Designing a minibinder for bis(5'-nucleosyl)-tetraphosphatase [asymmetrical]

Target sequence: MGLVKAAGLILFRRPCTSSIVEFLLLQASYGEHHWSPPKGHVDPGEDDLTTALRETHEESGFDKESFTVLKDFKIQLNYQVKNKPKLVTYWLAELKDPKNKVTLSDEHQDFVWLPIAEAMQRSGYDDMQDALKKAHEYITRQS

Starting binder: DDERERARYAAIARIIEPRLAILRELRDRAEGSSGMARALERIIFPLTLIYLELKRRINGGNRNANRPD

Modelled complex:
């Protein structure tokens, strides 16, 4: 009864001038200004993937036609917020046009595209670092 | 003891950190030479994993408690 559900996208791009993939992180405009991929709470009656797409659009400006979801990759994070369990489900997606610009909502004050090592370091949380590492491993195995 | 062990990890992290910064700068300046940037990334990545592990041992990890969202 106390489980909070959220969903989001680990969104990456392949820059035109580099073979090194980059991951999108958004900086919260509140609290300690932490960095994370786009995500948000699951609305009543909404499935997790629909939530991930809707929240990514709201927080980054990228609609579902802007990226390709790699549906075989899904990872779940479990943690506590105000003593309530939270389950966050992330899919992996590639931005189709790497030059497409991020448009932030009021909830975020900055964004960055970072290679895997810097993305892991910037995200800070052990479970998010593990999720990014696994996403990167998945991407490189497809090459 | 725990304090002495954390001090040892911190000393190693201080050695690694400036070298990661140099390697990242070199990779970024290799823009347009994807072979060189990729080669540098192959060094940067495992070294960053070591650095993050040291930080976890110094701080006890950045676990799930008191997360904002």
């Amino acid at each position: 009864m106390g489980l909070v559900k959220a969903a989001g996208l680990i969104l990456f791009r392949r820059p035109c001038t580099s073979s090194i993939v980059e991951f999108l992180l958004l900086q919260a405009s509140y609290g300690e200004h932490h960095w994370s991929p786009p995500k948000g709470h699951v609305d009543p009656g909404e499935d997790d993937l629909t939530t991930a797409l809707r929240e990514t659009h709201e927080e980054s400006g990228f609609d579902k036609e802007s990226f390709t979801v790699l549906k075989d990759f899904k990872i779940q994070l479990n943690y506590q917020v105000k003593n309530k369990p939270k389950l966050v489900t992330y899919w992996l997606a590639e931005l189709k046009d790497p030059k497409n610009k991020v448009t932030l909502s009021d909830e975020h004050q900055d964004f960055v595209w970072l290679p895997i090592a810097e993305a892991m370091q910037r995200s800070g949380y052990d479970d998010m670092q593990d999720a990014l590492k696994k996403a990167h491993e998945y991407i490189t195995r497809q090459s | 003891d725990d304090e002495r062990e954390r001090a040892r990890y911190a000393a190693i992290a201080r050695i690694i950190e400036p070298r990661l910064a140099i390697l990242r700068e070199l990779r970024d300046r290799a823009e347009g030479s994807s072979g060189m940037a990729r080669a540098l990334e192959r060094i940067i990545f495992p070294l960053t994993l070591i650095y993050l592990e040291l930080k976890r041992r110094i701080n006890g990890g950045n676990r799930n408690a008191n997360r904002p969202d």

All structures here, and all gains, losses and ties in binding, are computed estimates rather than measurements.

Design 1. True or false: R56A with R67A barely changes predicted binding relative to the template (the best design so far, initially the starting binder).

Prediction: False; binding deteriorates. Binder Arg56 and Arg67 form salt bridges with target Asp126 and Asp127, respectively, and Arg56 hydrogen-bonds to target Gln129. The alanines lose these links, suggesting that this acidic patch favors positive partners.

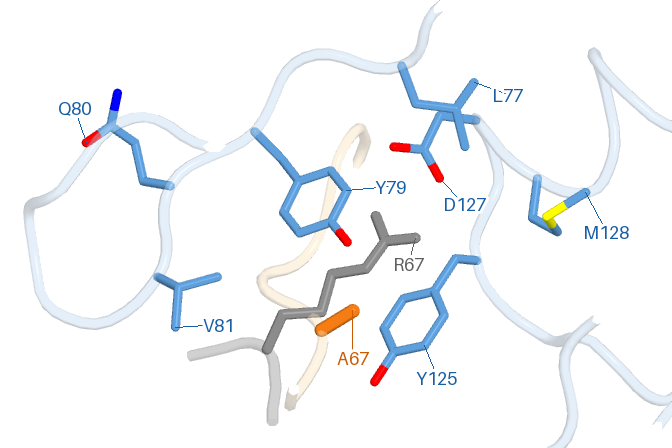
R67A near target Tyr79, Tyr125 and Asp127, with the old side chain gray, the new one orange and target residues blue. Here and below, any dashes link polar atoms that lie close in one sampled model; the text goes by what most predictions agree on, which may be fewer bonds.

Design 2. Is the binder expected to bind better with G61K and P68I?

Prediction: No, about the same. Binder Lys61 finds no lasting partner, while position 68 trades packing against target His34 for target Tyr30, possibly an even exchange.

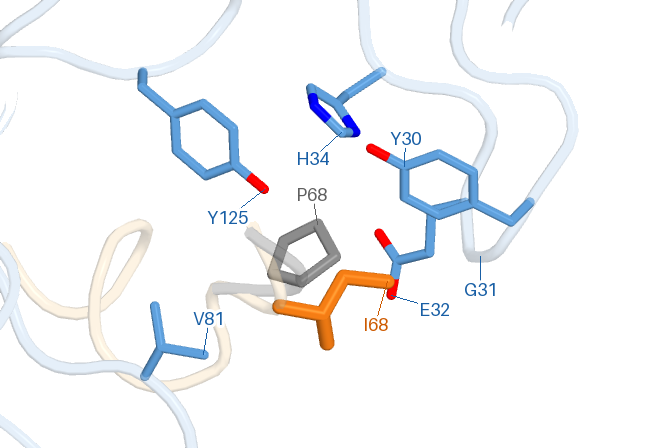
P68I near target Tyr30 and His34.

Design 3. Could you check whether R27I with G61S gives a better predicted binder than the template?

Prediction: No, a poorer one. Binder Arg27 rests against target Ile20 and pairs with target Glu118; isoleucine does neither. That loss probably outweighs the new hydrogen bond from binder Ser61 to target Asp126.

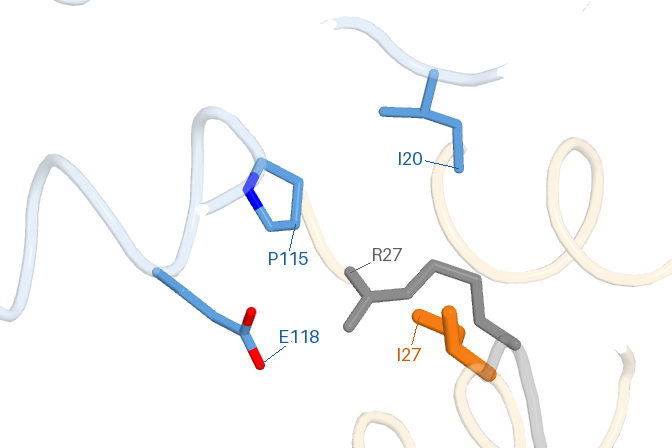
R27I near target Ile20 and Glu118.

Design 4. Which label fits L52Q, G61K and D69L together: beneficial, detrimental or neutral?

Prediction: Strongly detrimental. No reliable bound arrangement emerges, so the new contacts are unknown. In the template, binder Leu52 lies against target Met120 and Gln121, and binder Asp69 hydrogen-bonds to target Tyr30 and His34. Reversing their polarity may spoil both sites.

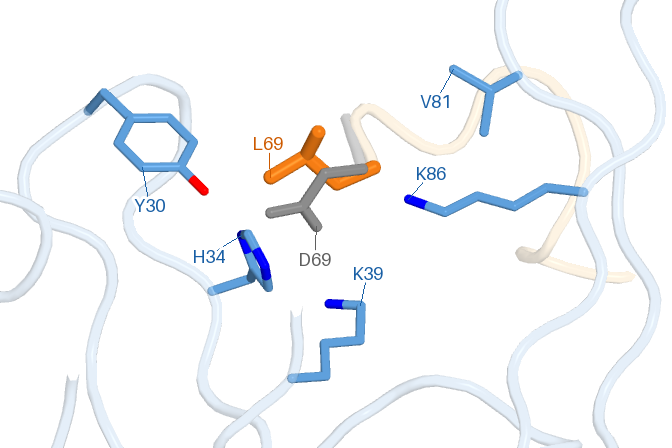
D69L near target Tyr30, His34 and Lys39.

Design 5. Which way does computed affinity move with R27L, T48V and R67P?

Prediction: Sharply downward. The binder cannot be placed with confidence. Removing its Arg27 and Arg67, the partners of target Glu118 and Asp127, is a likelier cause than the size-preserving substitution beside target Ala117.

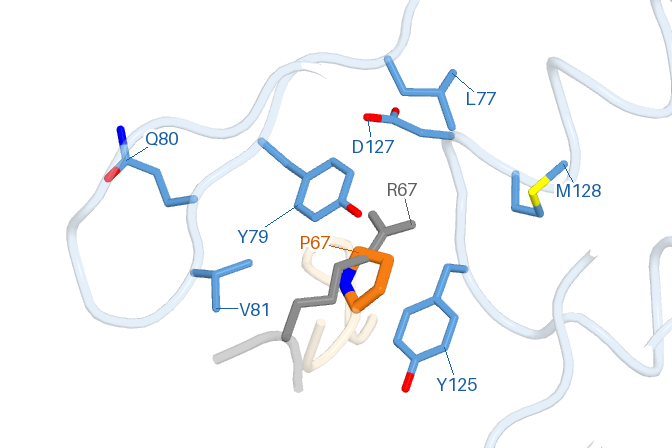
R67P near target Tyr79, Tyr125 and Asp127.

Design 6. Claim: R38L, F45Y and G61Y improve modelled binding. Agree or disagree?

Prediction: Agree, and this becomes the template. Binder Tyr61 packs against target Asp126, which glycine only grazed. Binder Tyr45 keeps phenylalanine's contact with target Ile116, while binder Leu38 gives up a hydrogen bond to target Ser19. Added packing may explain the gain, but no substitution is tested alone.

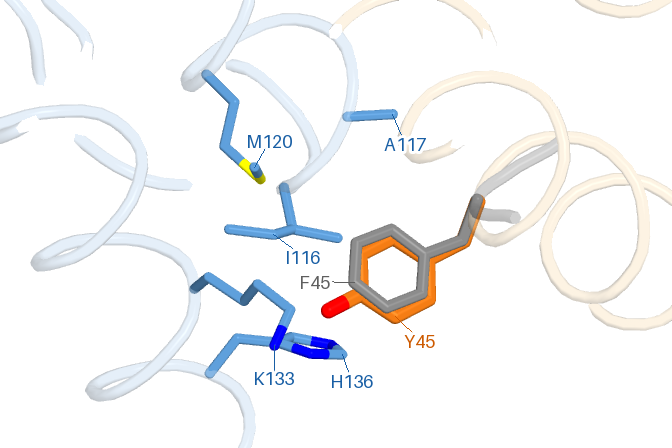
F45Y near target Ile116 and His136.

Design 7. True or false: G32R, T48Q and N66K leave predicted binding nearly unchanged.

Prediction: False; it weakens. Binder Lys66 loses asparagine's hydrogen bonds along target Val81 to Asn83. Binder Arg32 gains packing but approaches the like charge of target Arg13. These costs may outweigh the hydrogen bond binder Gln48 gains to target Gln121.

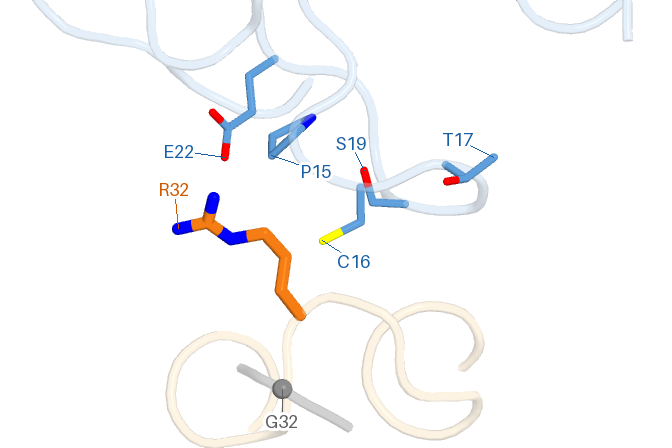
G32R near target Pro15 and Cys16.

Design 8. Does computed binding improve with R27E, E41Q and N64W?

Prediction: No, it is far worse. Binder Glu27 replaces a salt bridge to target Glu118 with a like-charge encounter, probably the main cost. Binder Gln41 still meets target Ile20, and binder Trp64 only brushes the target.

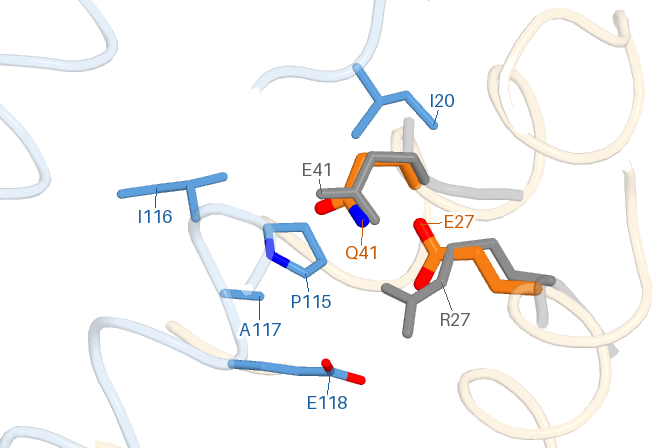
E41Q and R27E near target Ile20 and Glu118.

Design 9. Would you expect the R27E, E41M and N62E version to outbind the template?

Prediction: No, it is much poorer, with no dependable docking. Binder Arg27 again has its charge reversed, and binder Asn62, which hydrogen-bonds with target Asp126, turns acidic. Repulsion at both sites is plausible.

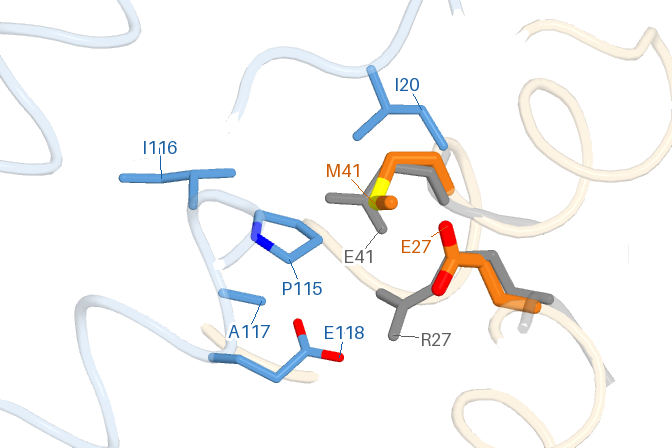
E41M and R27E near target Ile20 and Glu118, with the variant overlaid on the template's pose.

Design 10. Are R27E, A37G and L49A together beneficial, detrimental or neutral?

Prediction: Highly detrimental, leaving the binder's placement uncertain. Besides the charge reversal, the design trims binder Leu49, which contacts target Met120 and Lys133, and puts flexible glycine in a helix. Any of these could contribute.

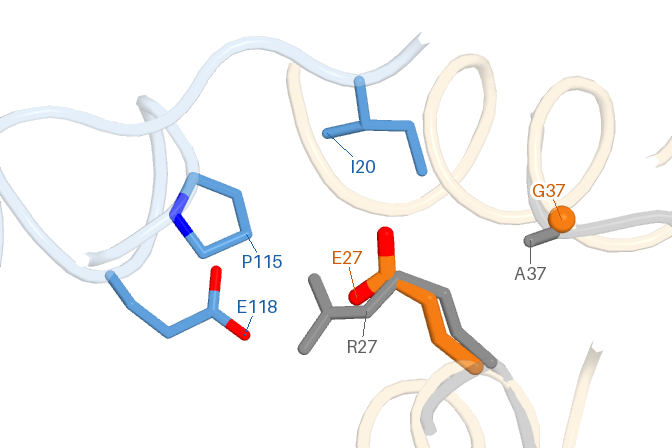
R27E and A37G near target Ile20 and Glu118, with the variant overlaid on the template's pose.

Design 11. Where does predicted affinity go with I43A and T48V?

Prediction: It stays about level, and the template is retained. Binder position 43 has no persistent target contact either way. Binder Val48 keeps target Ala117 and adds target Gln121, but binder Leu52 loses its own contact with that glutamine, perhaps cancelling the gain.

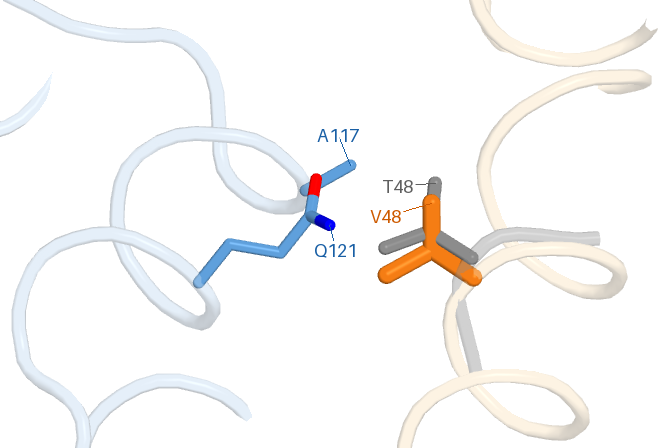
T48V near target Ala117 and Gln121.

Design 12. Claim: L49Y with D69L makes a better predicted binder. Agree or disagree?

Prediction: Disagree; it binds far worse. Binder Leu69 touches target Tyr30 but loses aspartate's hydrogen bonds and its salt bridges to target Lys39 and Lys86. Binder Tyr49 loses leucine's contact with target Met120. Both sites appear less well matched.

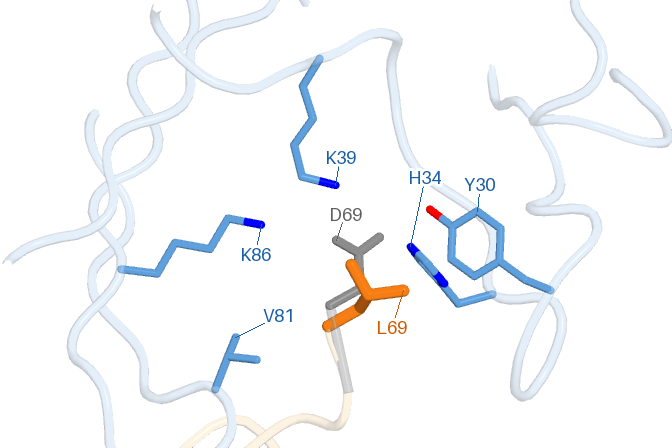
D69L near target Tyr30, Lys39 and Lys86.

Design 13. True or false: L38F, R63K and R67I have little effect on modelled binding.

Prediction: False; it falls steeply. Binder Ile67 still lies against target Tyr79 and Tyr125 but loses the salt bridge to target Asp127 and a backbone hydrogen bond to target Gln80. Packing alone seems insufficient there. Binder Lys63 also loosens contact with target Asp127, while binder position 38 stays peripheral.

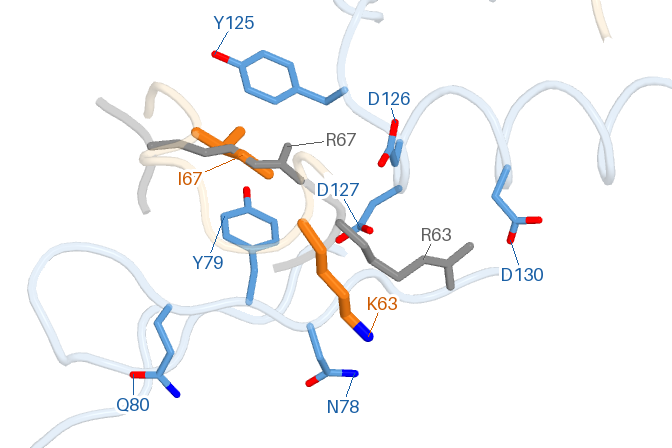
R67I and R63K near target Tyr79, Tyr125 and Asp127.

Design 14. Is binding expected to improve with S34P, R63N and R67P?

Prediction: No, it worsens. Binder positions 63 and 67 both lose target Asp127, and binder Pro34 makes only glancing contact. Proline at 67 lacks arginine's charge and the backbone hydrogen-bond donor, which may explain why the link to target Gln80 also goes.

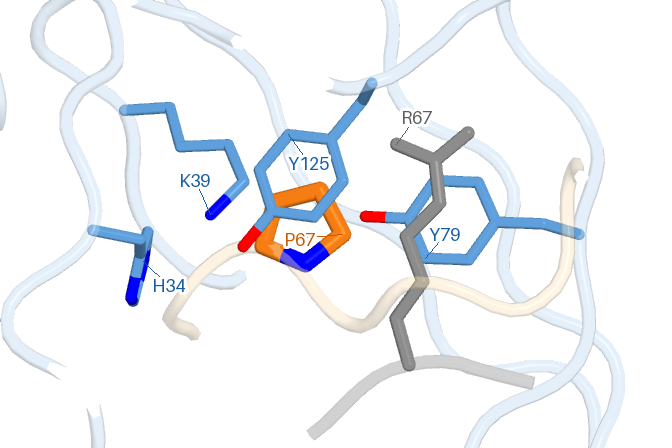
R67P near target Tyr79 and Tyr125, with the old binder overlaid on the new pose.

Design 15. Can you tell whether the E31Q, R67M and D69F version beats the template in predicted binding?

Prediction: It is the poorer binder. Binder Phe69 gains packing but forfeits hydrogen bonds to target Tyr30 and His34, and binder Met67 cannot form a salt bridge with target Asp127. Binder Gln31 remains marginal. Nonpolar bulk seems a poor replacement for charged groups in this tail.

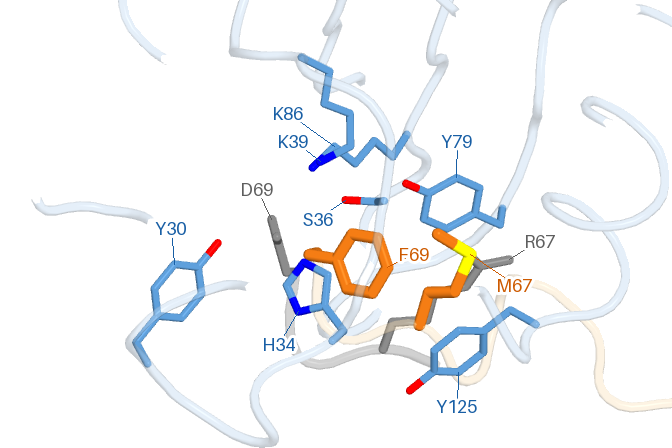
D69F and R67M near target His34, Lys39 and Tyr125.

Design 16. How would you label I50V, N59R and R63N together: beneficial, detrimental or neutral?

Prediction: Beneficial; all three enter the template. Binder position 59, previously out of contact, takes over the salt bridge to target Asp126 from binder Arg56. Binder Asn63 hydrogen-bonds to the backbone of target Gly124 and Asp126, and binder Asn64 also engages that loop. Binder Val50 has no stable target contact, so the rearranged polar network is the likelier cause.

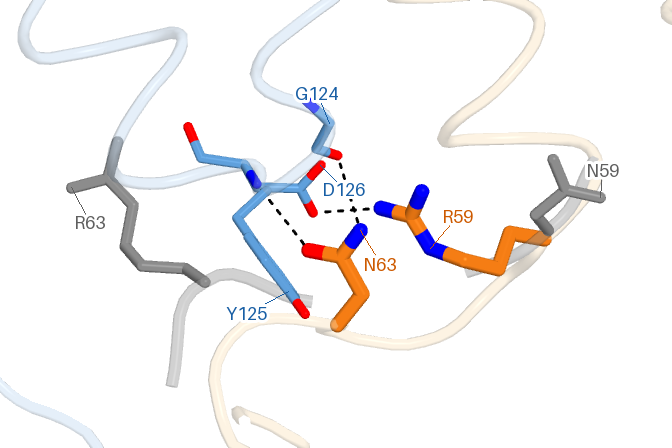
R63N and N59R near target Gly124, Tyr125 and Asp126, with the old binder overlaid on the new pose.

Design 17. In which direction do E41Q, N66S and D69E move computed affinity?

Prediction: Hardly at all, so the template stands. Binder Glu69 loses the salt bridge to target Lys39 but keeps hydrogen bonds to target Tyr30 and His34, which may matter more. Binder Gln41 removes a like charge near target Glu118 without evident benefit, and binder Ser66 only skims the target.

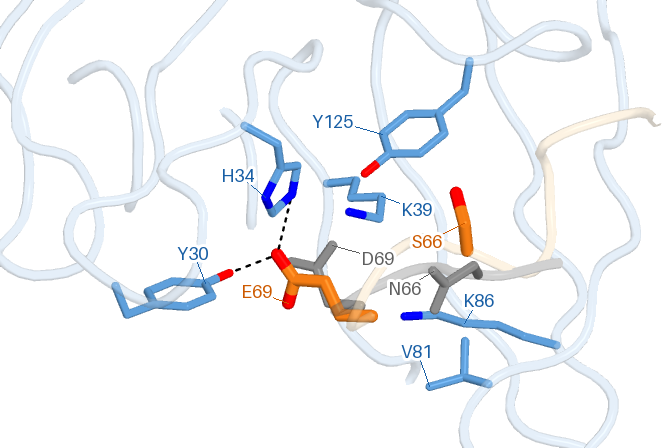
D69E and N66S near target Tyr30, His34 and Tyr125.

Design 18. Claim: R24V, L52F and R59E strengthen predicted binding. Agree or disagree?

Prediction: Disagree; it is much weaker. Binder Val24 loses arginine's bonds to target Glu118 and Gln121, and binder Glu59 loses the pairing with target Asp126. Binder Phe52 adds contact with target Gln129, apparently too little to compensate.

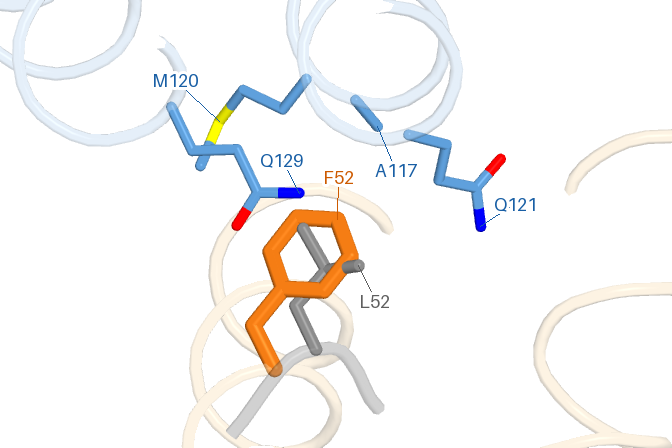
L52F near target Met120, Gln121 and Gln129.

Design 19. True or false: P46A with T48V scarcely alters modelled binding.

Prediction: False; it improves, and both are kept. Binder Val48 again adds target Gln121 to its contacts, while binder position 46 stays off the interface. Since T48V gives a tie alongside I43A, removing a proline from the helix may be what helps, but the contacts do not settle this.

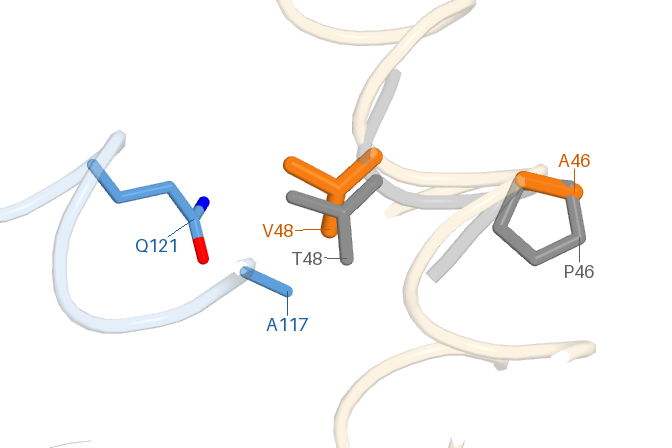
T48V and P46A near target Ala117 and Gln121.

Design 19 is the best overall and is predicted to bind far better than the start. It carries R38L, F45Y, P46A, T48V, I50V, N59R, G61Y and R63N.

Final binder: DDERERARYAAIARIIEPRLAILRELRDRAEGSSGMALALERIIYALVLVYLELKRRIRGYNNNANRPD

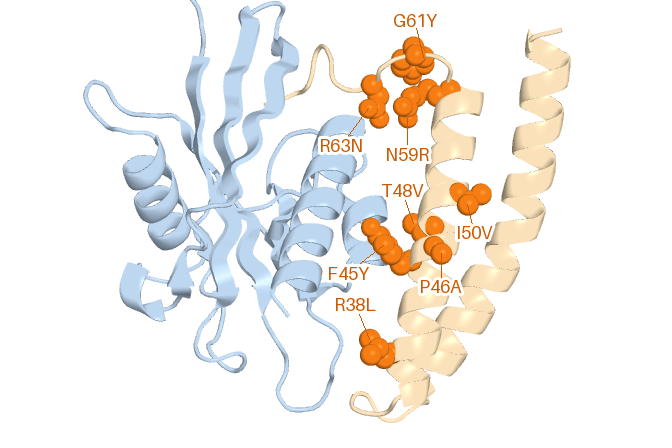
The final complex, with the target pale blue, the binder pale orange and side chains that differ from the start as orange spheres.

The predictions favor arginines at binder positions 24 and 27 facing target Glu118, and at 56, 59 and 67 facing target Asp126 and Asp127. On the binder's second helix, they favor aromatic or aliphatic side chains (Tyr45, Val48, Leu49 and Leu52) over target Ile116, Ala117 and Met120. In the binder's tail, they favor Asn63 and Asn64 for bonding to the target's backbone, and an acidic residue at 69 for target Tyr30 and His34.

Because the substitutions come in groups, these individual preferences are inferred. The predictions argue against acids at binder positions 27 or 59, uncharged replacements for its Arg24, Arg27 or Arg67, and hydrophobic residues at its position 69.